Scientist: The target is a response regulatory domain-containing protein from Nitrososphaerota.

Target sequence: MTTVVIVDDEIALIELFSDLFKLENIDVVGVGYDGNQAVELCSKHNPDYLLLDLSMPEFDGFYALEKLQNSTTKIIVTTGLVEENILNQLDQFPILSIQNKPVNFDEVLKVMTPI

Starting nanobody, numbered sequentially along the chain: QVQLQESGGGLVQAGGSLRLSCAVSGIIFSDYDFYWYRQAPGKQRELVAIIFTSGSPRYADSAKGRFTISRDNTKNTVYLQMDNLKPEDTAVYYCNAFYGRDNYWGQGTQVTVSS

Co-folded model of the target and the binder:
């Protein structure tokens, strides 16, 4: 069964992703609200995927990306920030996909369930 | 003002059918994904079906093969066709709209399935 950790500071978005993933038989093994929790949850659960919000308040998504560089977890980043500088910073990390906010849930599912 | 108004609930015998409607106003209907949730007494609310902006549907395992979600962008209405109803389908059914940071809920409509 595919496993995922969801990390975002928007509670309503986490709840909707959790419902979506449950419906698709994807096991949500952890939810978190900052980059430090992303690192802790990924270390604890070793999920197949991490869905990571880039612009969380205290420990942002870049903090998590740096700490998880050598993880086998496939990282999907969500962001409202698509400036060239941000995209250049993301190039240095092993990111599976970058998803713009507002999030397109169907596209996230396609990335996690490729044919 | 945003309104999601469910209708079409009621009492039906096992094996019967109902069509739920969710009439939507106060938003740009085509921007939103729509969701049908249900909540039975003493149980947690569960996601039943999704209709994405693309028109692509997703279903919970309990709904597959029996329920059909659809959207009519010209009438700003979401439907849930429920066939071969079972007593375990008895619940309050809620329409939900989600886009960006907007998360809107209807008031719910009661579906009761008797033998």
């Amino acid at each position: 069964m595919t496993t995922v950790v969801i990390v975002d500071d928007e509670i309503a978005l986490i709840e909707l992703f959790s419902d979506l993933f449950k419906l698709e038989n994807i096991d949500v093994v952890g939810v978190g609200y900052d980059g430090n929790q992303a690192v802790e949850l990924c270390s604890k659960h070793n999920p197949d995927y991490l869905l990571l919000d880039l612009s969380m308040p205290e420990f942002d998504g870049f903090y998590a990306l740096e700490k998880l560089q050598n993880s086998t977890t496939k990282i999907i980043v969500t962001t409202g920030l698509v400036e060239e500088n941000i995209l250049n910073q993301l190039d240095q990390f092993p990111i599976l996909s970058i998803q713009n906010k507002p999030v397109n849930f169907d596209e996230v599912l396609k990335v996690m369930t490729p044919i | 003002q945003v309104q999601l108004q469910e209708s079409g609930g009621g009492l039906v015998q096992a094996g019967g059918s109902l069509r739920l409607s969710c009439a939507v106003s106060g938003i740009i209907f085509s921007d939103y994904d729509f969701y049908w949730y249900r909540q039975a007494p003493g149980k947690q609310r569960e996601l039943v079906a999704i209709i994405f902006t693309s028109g692509s549907p997703r279903y919970a395992d309990s709904a597959k093969g029996r329920f059909t979600i659809s959207r009519d962008n010209t009438k700003n209405t979401v439907y849930l066709q429920m066939d071969n109803l079972k007593p375990e389908d008895t619940a309050v059914y809620y329409c939900n709209a989600f886009y960006g940071r907007d998360n809107y809920w209807g008031q719910g409509t009661q579906v009761t399935v008797s033998s």

Colleague: The structures and binding changes all come from a computational model assessing predicted interfaces, and none is measured.

Scientist: The first round is F98L, in the binder's CDR3. What happens?

Colleague: It underperforms the starting design by a wide margin in silico. F98 rests against the target's A12, L13, L16 and F105, and with leucine the model cannot place the binder reliably. In this setting, the smaller side chain may cover too little of that hydrophobic patch.

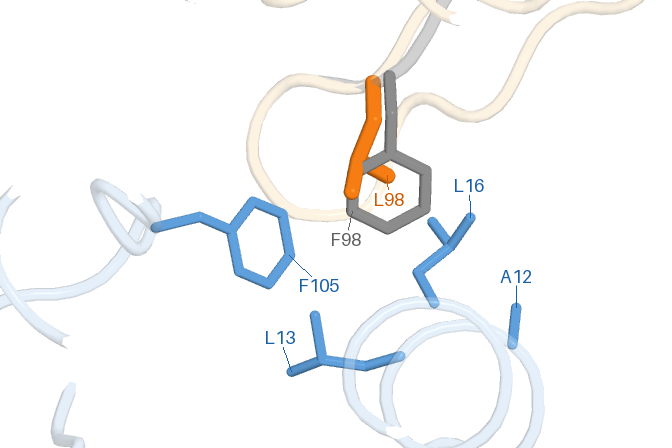
F98L near target A12, L13, L16 and F105, with the old side chain gray, the new one orange and target residues blue. Only one of the repeated predictions is pictured each time, with dashes for its possible hydrogen bonds; the discussion ignores those that don't recur across predictions.

Scientist: What about Y35D, in CDR1?

Colleague: That is a much poorer predicted binder. The tyrosine lies against target L16 and F105, whereas the aspartate variant has no dependable docked structure. Trading a ring for a charge beside nonpolar residues is probably costly. The starting design remains the running best.

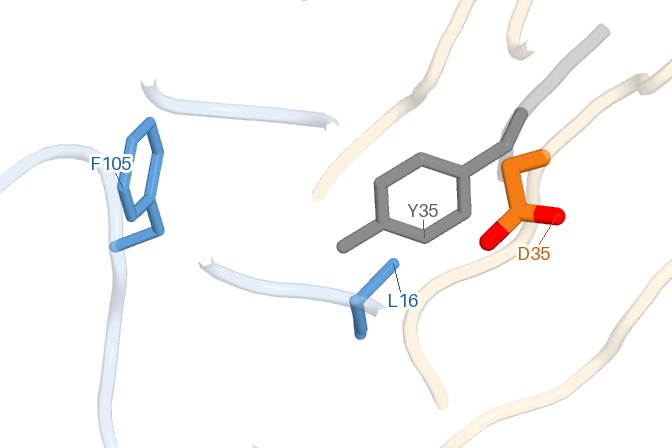
Y35D beside target L16 and F105.

Scientist: And S56R, in CDR2?

Colleague: It outperforms the start in silico and becomes the running best. Serine only grazes target D106, while arginine lies along it and forms a salt bridge. That pairing plausibly outweighs the losses elsewhere: binder R58 gives up its own bridge to D106, Y35 leaves target F105, and R101 sits less snugly against target E10.

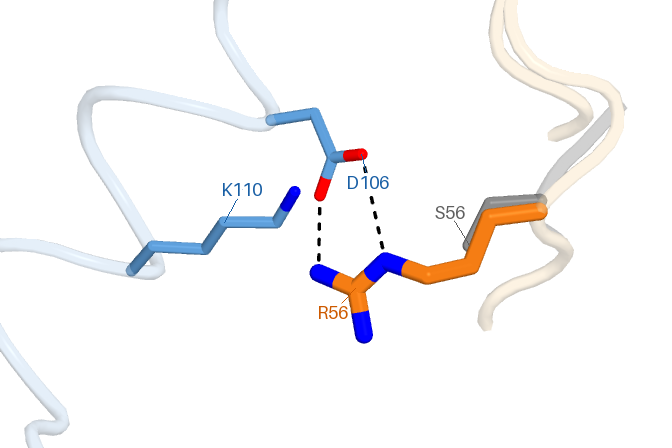
S56R with target D106 and K110.

Scientist: With R56 in place, how does R101H in CDR3 fare?

Colleague: Predicted binding is about the same. Arginine's salt bridge to target E10 becomes a hydrogen bond from histidine, so a polar partner may be enough there. The running best keeps R101.

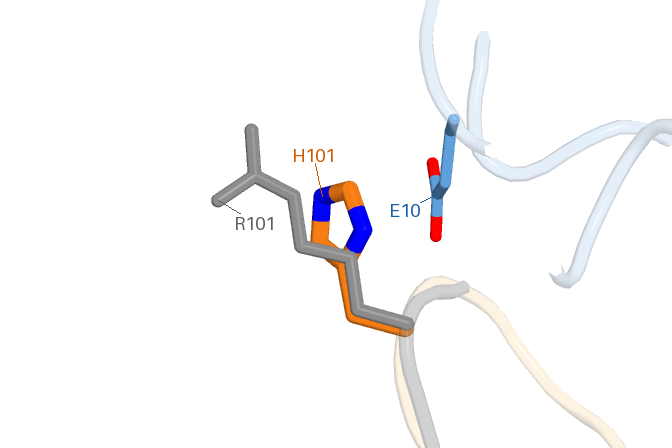
R101H next to target E10.

Scientist: What does Y35W do?

Colleague: It gives a better predicted binder, and it is carried forward. Tyrosine now contacts only target L16, but tryptophan spans L16, L20 and F105. Its larger double ring seems to fill the space between these helical residues more completely. Binder I50 also gains contact with target L20 and R58 settles against target E24, although F52 loses target L109.

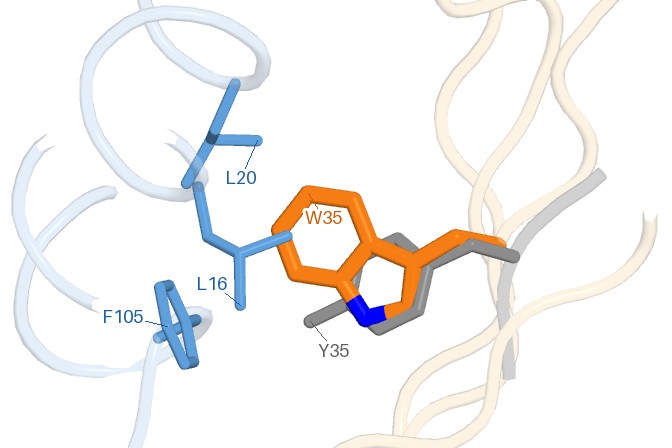
Y35W among target L16, L20 and F105.

Scientist: How about F98Y on that design?

Colleague: It ties with the running best in silico. The ring still covers target L13, L16 and F105, and the added hydroxyl makes a hydrogen bond to E10, while binder I50 slips off target L20. A new hydrogen bond need not be a net gain, since polar groups give up water to form it. F98 stays.

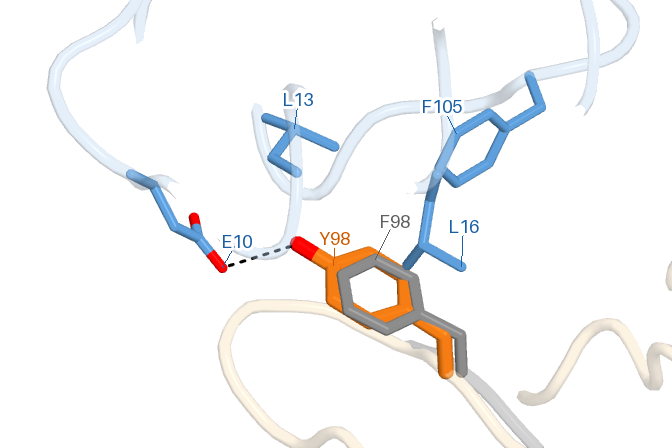
F98Y with target E10, L13, L16 and F105.

Scientist: The next round combines R56G in CDR2 with Y99R in CDR3. How does it compare?

Colleague: The pair underperforms in silico and is dropped. Glycine makes no lasting contact, so the salt bridge from position 56 to target D106 goes, as does the closeness to the like-charged K110. Arginine at 99 merely brushes target P102, where tyrosine rested. Binder R58 regains its bridge to D106, and Y37 and R101 add contacts, apparently without making up the difference. Either substitution could be responsible.

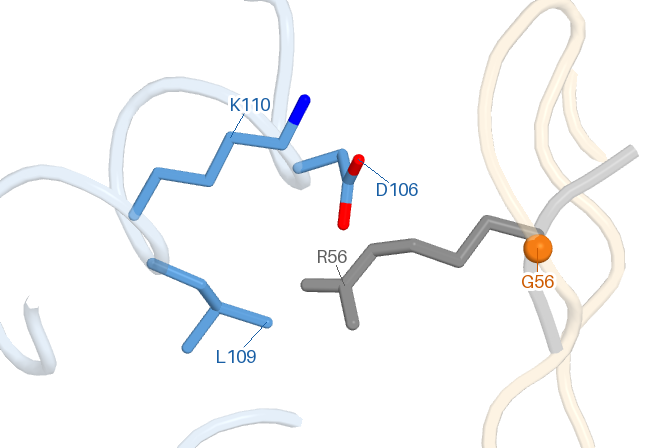
R56G with target D106, L109 and K110.

Scientist: What does R101H do now that W35 is present?

Colleague: Again, predicted binding hardly moves. A hydrogen bond replaces the salt bridge to target E10, and binder I50 loses target L20. A full positive charge looks optional at 101, though the running best retains arginine.

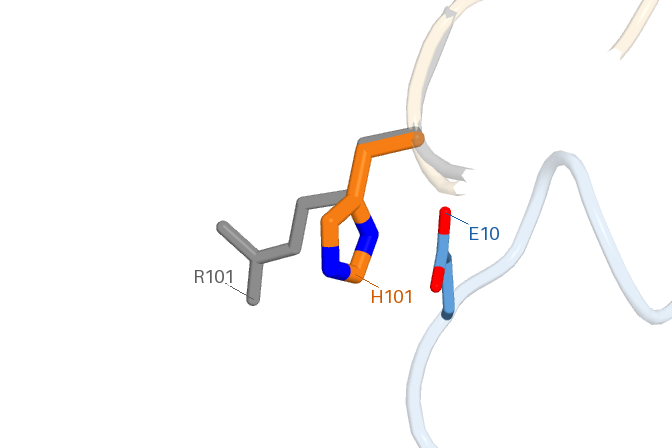
R101H beside target E10.

Scientist: And I50F in CDR2, together with G100D in CDR3?

Colleague: That combination is a far poorer predicted binder. Phenylalanine touches target L20 as isoleucine did, and aspartate presses against target P102, which glycine only skimmed. Elsewhere, binder R56 fits less closely against target D106, and A60 loses target L23. The ring might crowd the interface, or aspartate might suit a mostly acidic target badly, but the contacts don't separate these possibilities. Neither substitution is kept.

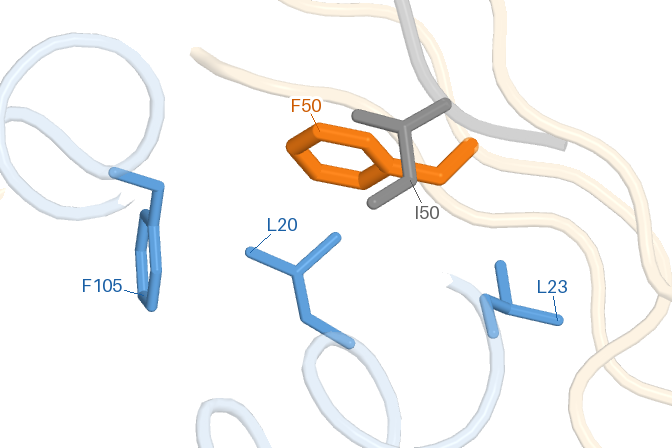
I50F near target L20, L23 and F105.

Scientist: What comes of F52L, in CDR2?

Colleague: In silico it underperforms heavily, so F52 stays. Phenylalanine contacts target F105 and D106, while leucine keeps only D106. Binder I50 and A60 also lose target L20 and L23, respectively, despite gains at Y37, R58 and R101. I infer that a ring against F105 matters, and that being hydrophobic is not sufficient.

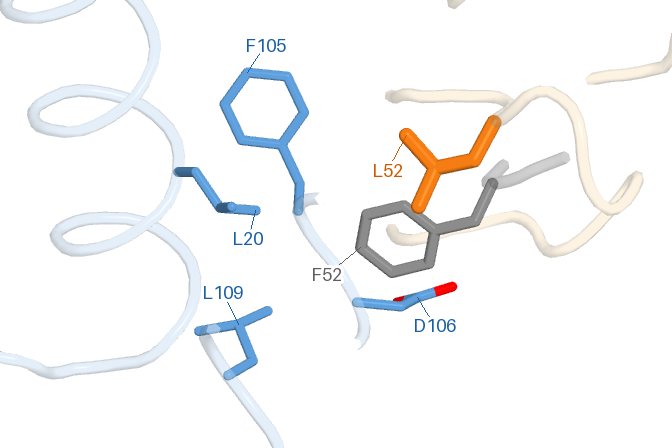
F52L with target L20, F105, D106 and L109.

Scientist: How does R58N, also in CDR2, turn out?

Colleague: It is a much poorer predicted binder than the running best. Arginine lies against target E24 and L109 and forms a salt bridge with E24. Asparagine hydrogen-bonds to E24 and touches L23, but loses L109, and binder R56 loosens against target D106. Unlike position 101, this one seems to need arginine's charge, its reach or both, and R58 stays.

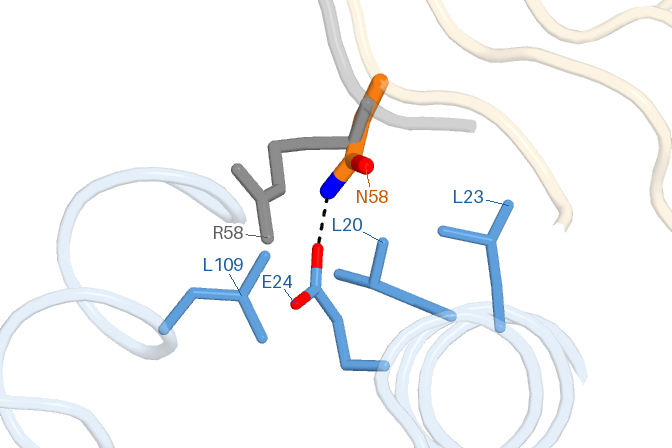
R58N among target L20, L23, E24 and L109.

Scientist: What about F98L/N103Q, both in CDR3?

Colleague: Together they outperform the running best in silico and are carried forward. Leucine keeps target L16 and F105 but loses L13. Glutamine rests on target L16, where the shorter asparagine only grazed A12 and L16. CDR2 contacts change too: F52 regains target L109, S54 hydrogen-bonds to D106, and R56 shifts its packing from D106 to K110. Binder W35 and I50 both lose target L20.

Scientist: How does that fit with F98L in the first round?

Colleague: Leucine now has different company: W35, R56 and Q103. Tryptophan or glutamine may supply coverage around target L16 that it lacked before. No variant isolates either substitution in this background, so the credit belongs to the pair.

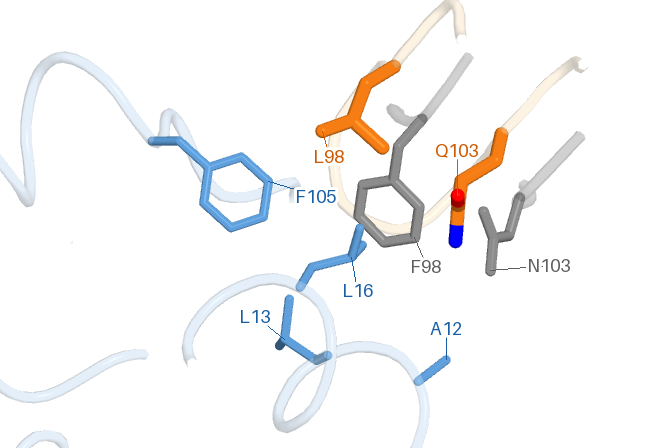
F98L/N103Q with target A12, L13, L16 and F105.

Scientist: From that design, what does Y59L in CDR2 do?

Colleague: It is an equally good predicted binder. Both side chains make only glancing contact with target L23, so there is probably little to gain or lose. The running best keeps Y59.

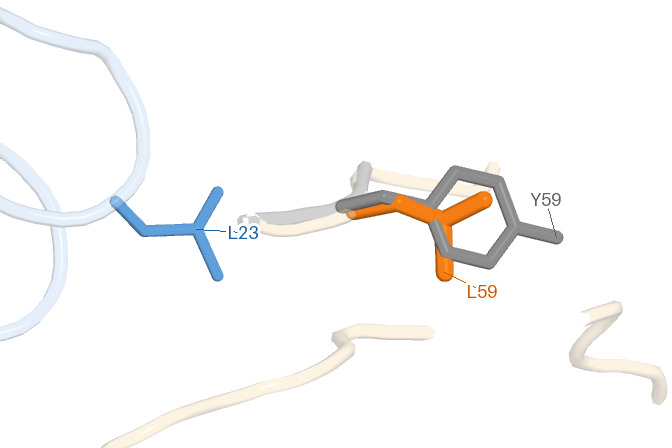
Y59L near target L23.

Scientist: And W35Y, restoring the original CDR1 residue?

Colleague: It underperforms sharply in silico and is not kept. Tryptophan sits against target L16 and F105, whereas tyrosine just skims F105. Binder Q103 loses target L16 as well, and A60 loses target L23. With the smaller leucine at 98, the interface may depend more on tryptophan's bulk.

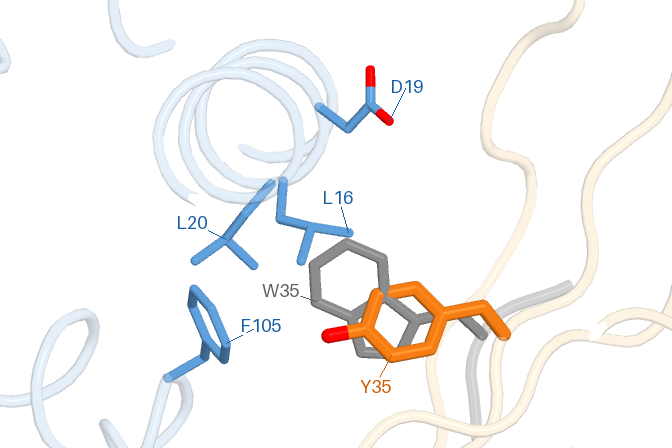
W35Y with target L16, D19, L20 and F105.

Scientist: How does F52D fare?

Colleague: The result is a far poorer predicted binder, so it is set aside. F52 covers target F105, D106 and L109, and the aspartate variant yields no trustworthy binding arrangement. It presumably sacrifices the ring's packing while bringing a negative charge close to D106.

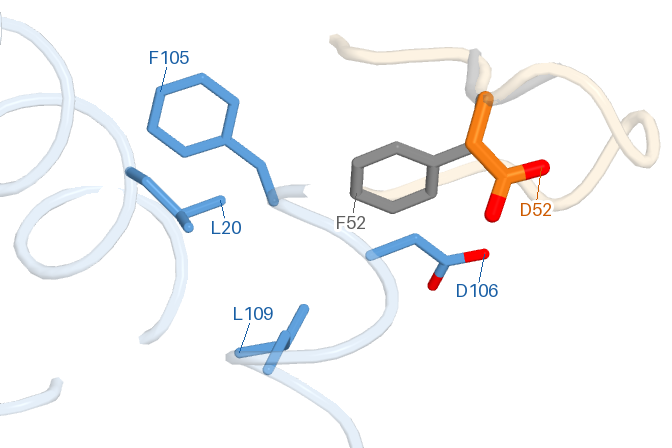
F52D laid onto the earlier design's pose, with target L20, F105, D106 and L109.

Scientist: What about F52R/Y59F?

Colleague: That pair underperforms by a large margin in silico, and the running best stands. The model finds no reliable placement, so it can't say what replaces F52's contacts with target F105, D106 and L109, or Y59's light touch on L23. I suspect F52R, because other replacements at 52 fare badly and 59 accepts leucine, but the pair doesn't prove it.

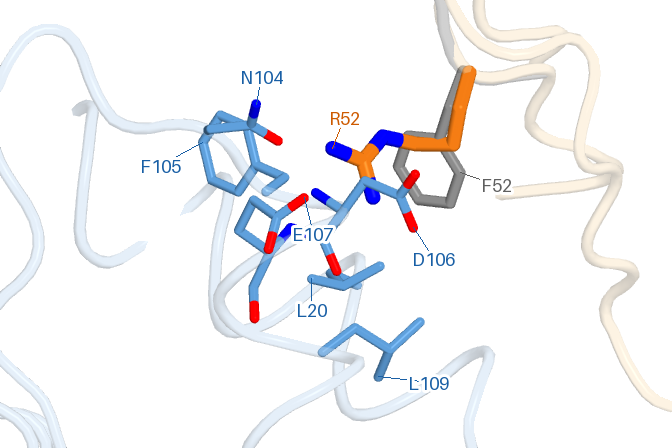
F52R laid onto the earlier design's pose, with target L20, N104, F105, D106, E107 and L109.

Scientist: And W35F?

Colleague: Phenylalanine makes a much poorer predicted binder, and W35 stays. It holds no consistent contact where tryptophan meets target L16 and F105, and binder Q103 again loses L16. Since tyrosine and phenylalanine both fall short, ring size is a likelier explanation than tyrosine's hydroxyl.

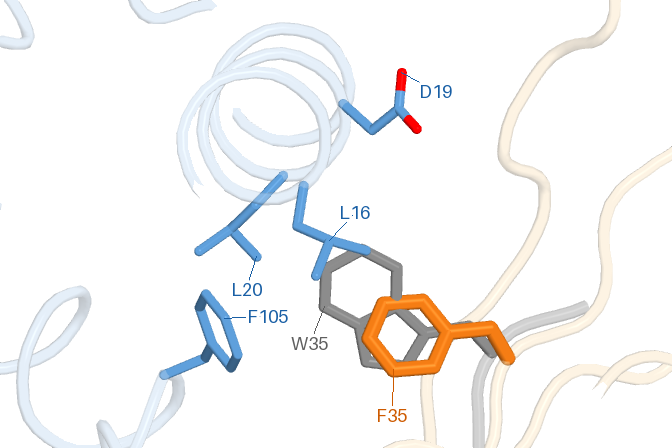
W35F with target L16, D19, L20 and F105.

Scientist: What happens with Y99I, in CDR3?

Colleague: It draws level with the running best in silico and is not adopted. Isoleucine gives up tyrosine's contact with target P102. Binder W35 and I50 regain target L20 and Q103 hydrogen-bonds to E15, while I50 loses L23, F52 loses L109 and S54 loses its bond to D106. These changes may cancel, and the P102 contact appears dispensable.

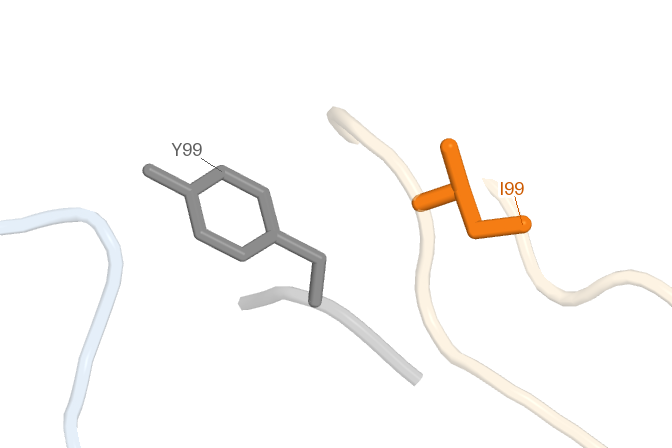
Y99I, with the old binder laid onto the new pose and no target residue close enough to draw.

Scientist: Which design is best overall?

Colleague: The one carrying Y35W/S56R/F98L/N103Q. It is a far better predicted binder than the start, and its interface is modelled with confidence.

Final sequence: QVQLQESGGGLVQAGGSLRLSCAVSGIIFSDYDFWWYRQAPGKQRELVAIIFTSGRPRYADSAKGRFTISRDNTKNTVYLQMDNLKPEDTAVYYCNALYGRDQYWGQGTQVTVSS

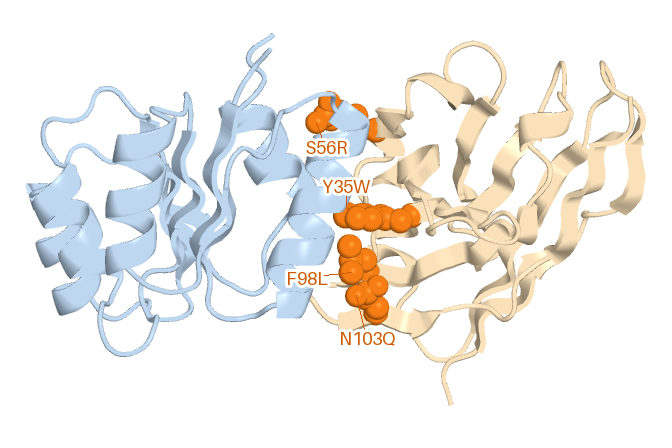
The final complex, with the target pale blue, the binder pale orange and side chains that differ from the start as orange spheres.

Scientist: So what does this target want from a binder?

Colleague: The predictions favor broad hydrophobic coverage of its helices, especially L16 and F105. That means tryptophan at binder position 35 and phenylalanine at 52, which also reaches target L109. Position 98 takes phenylalanine or tyrosine, with leucine favored only in the design that also has W35, R56 and Q103. Binder L47, I50 and A60 cover target L23, and Y37 hydrogen-bonds to target D19, though none of these is varied alone.

Around that patch, the predictions favor long, positive side chains facing acidic ones: binder R56 with target D106, and R58 with target E24. Positions 59, 99 and 101 look more forgiving, accepting leucine, isoleucine and histidine, respectively. They argue against smaller or charged residues at 35 and 52, a short neutral residue at 58, and the pairs I50F/G100D and R56G/Y99R.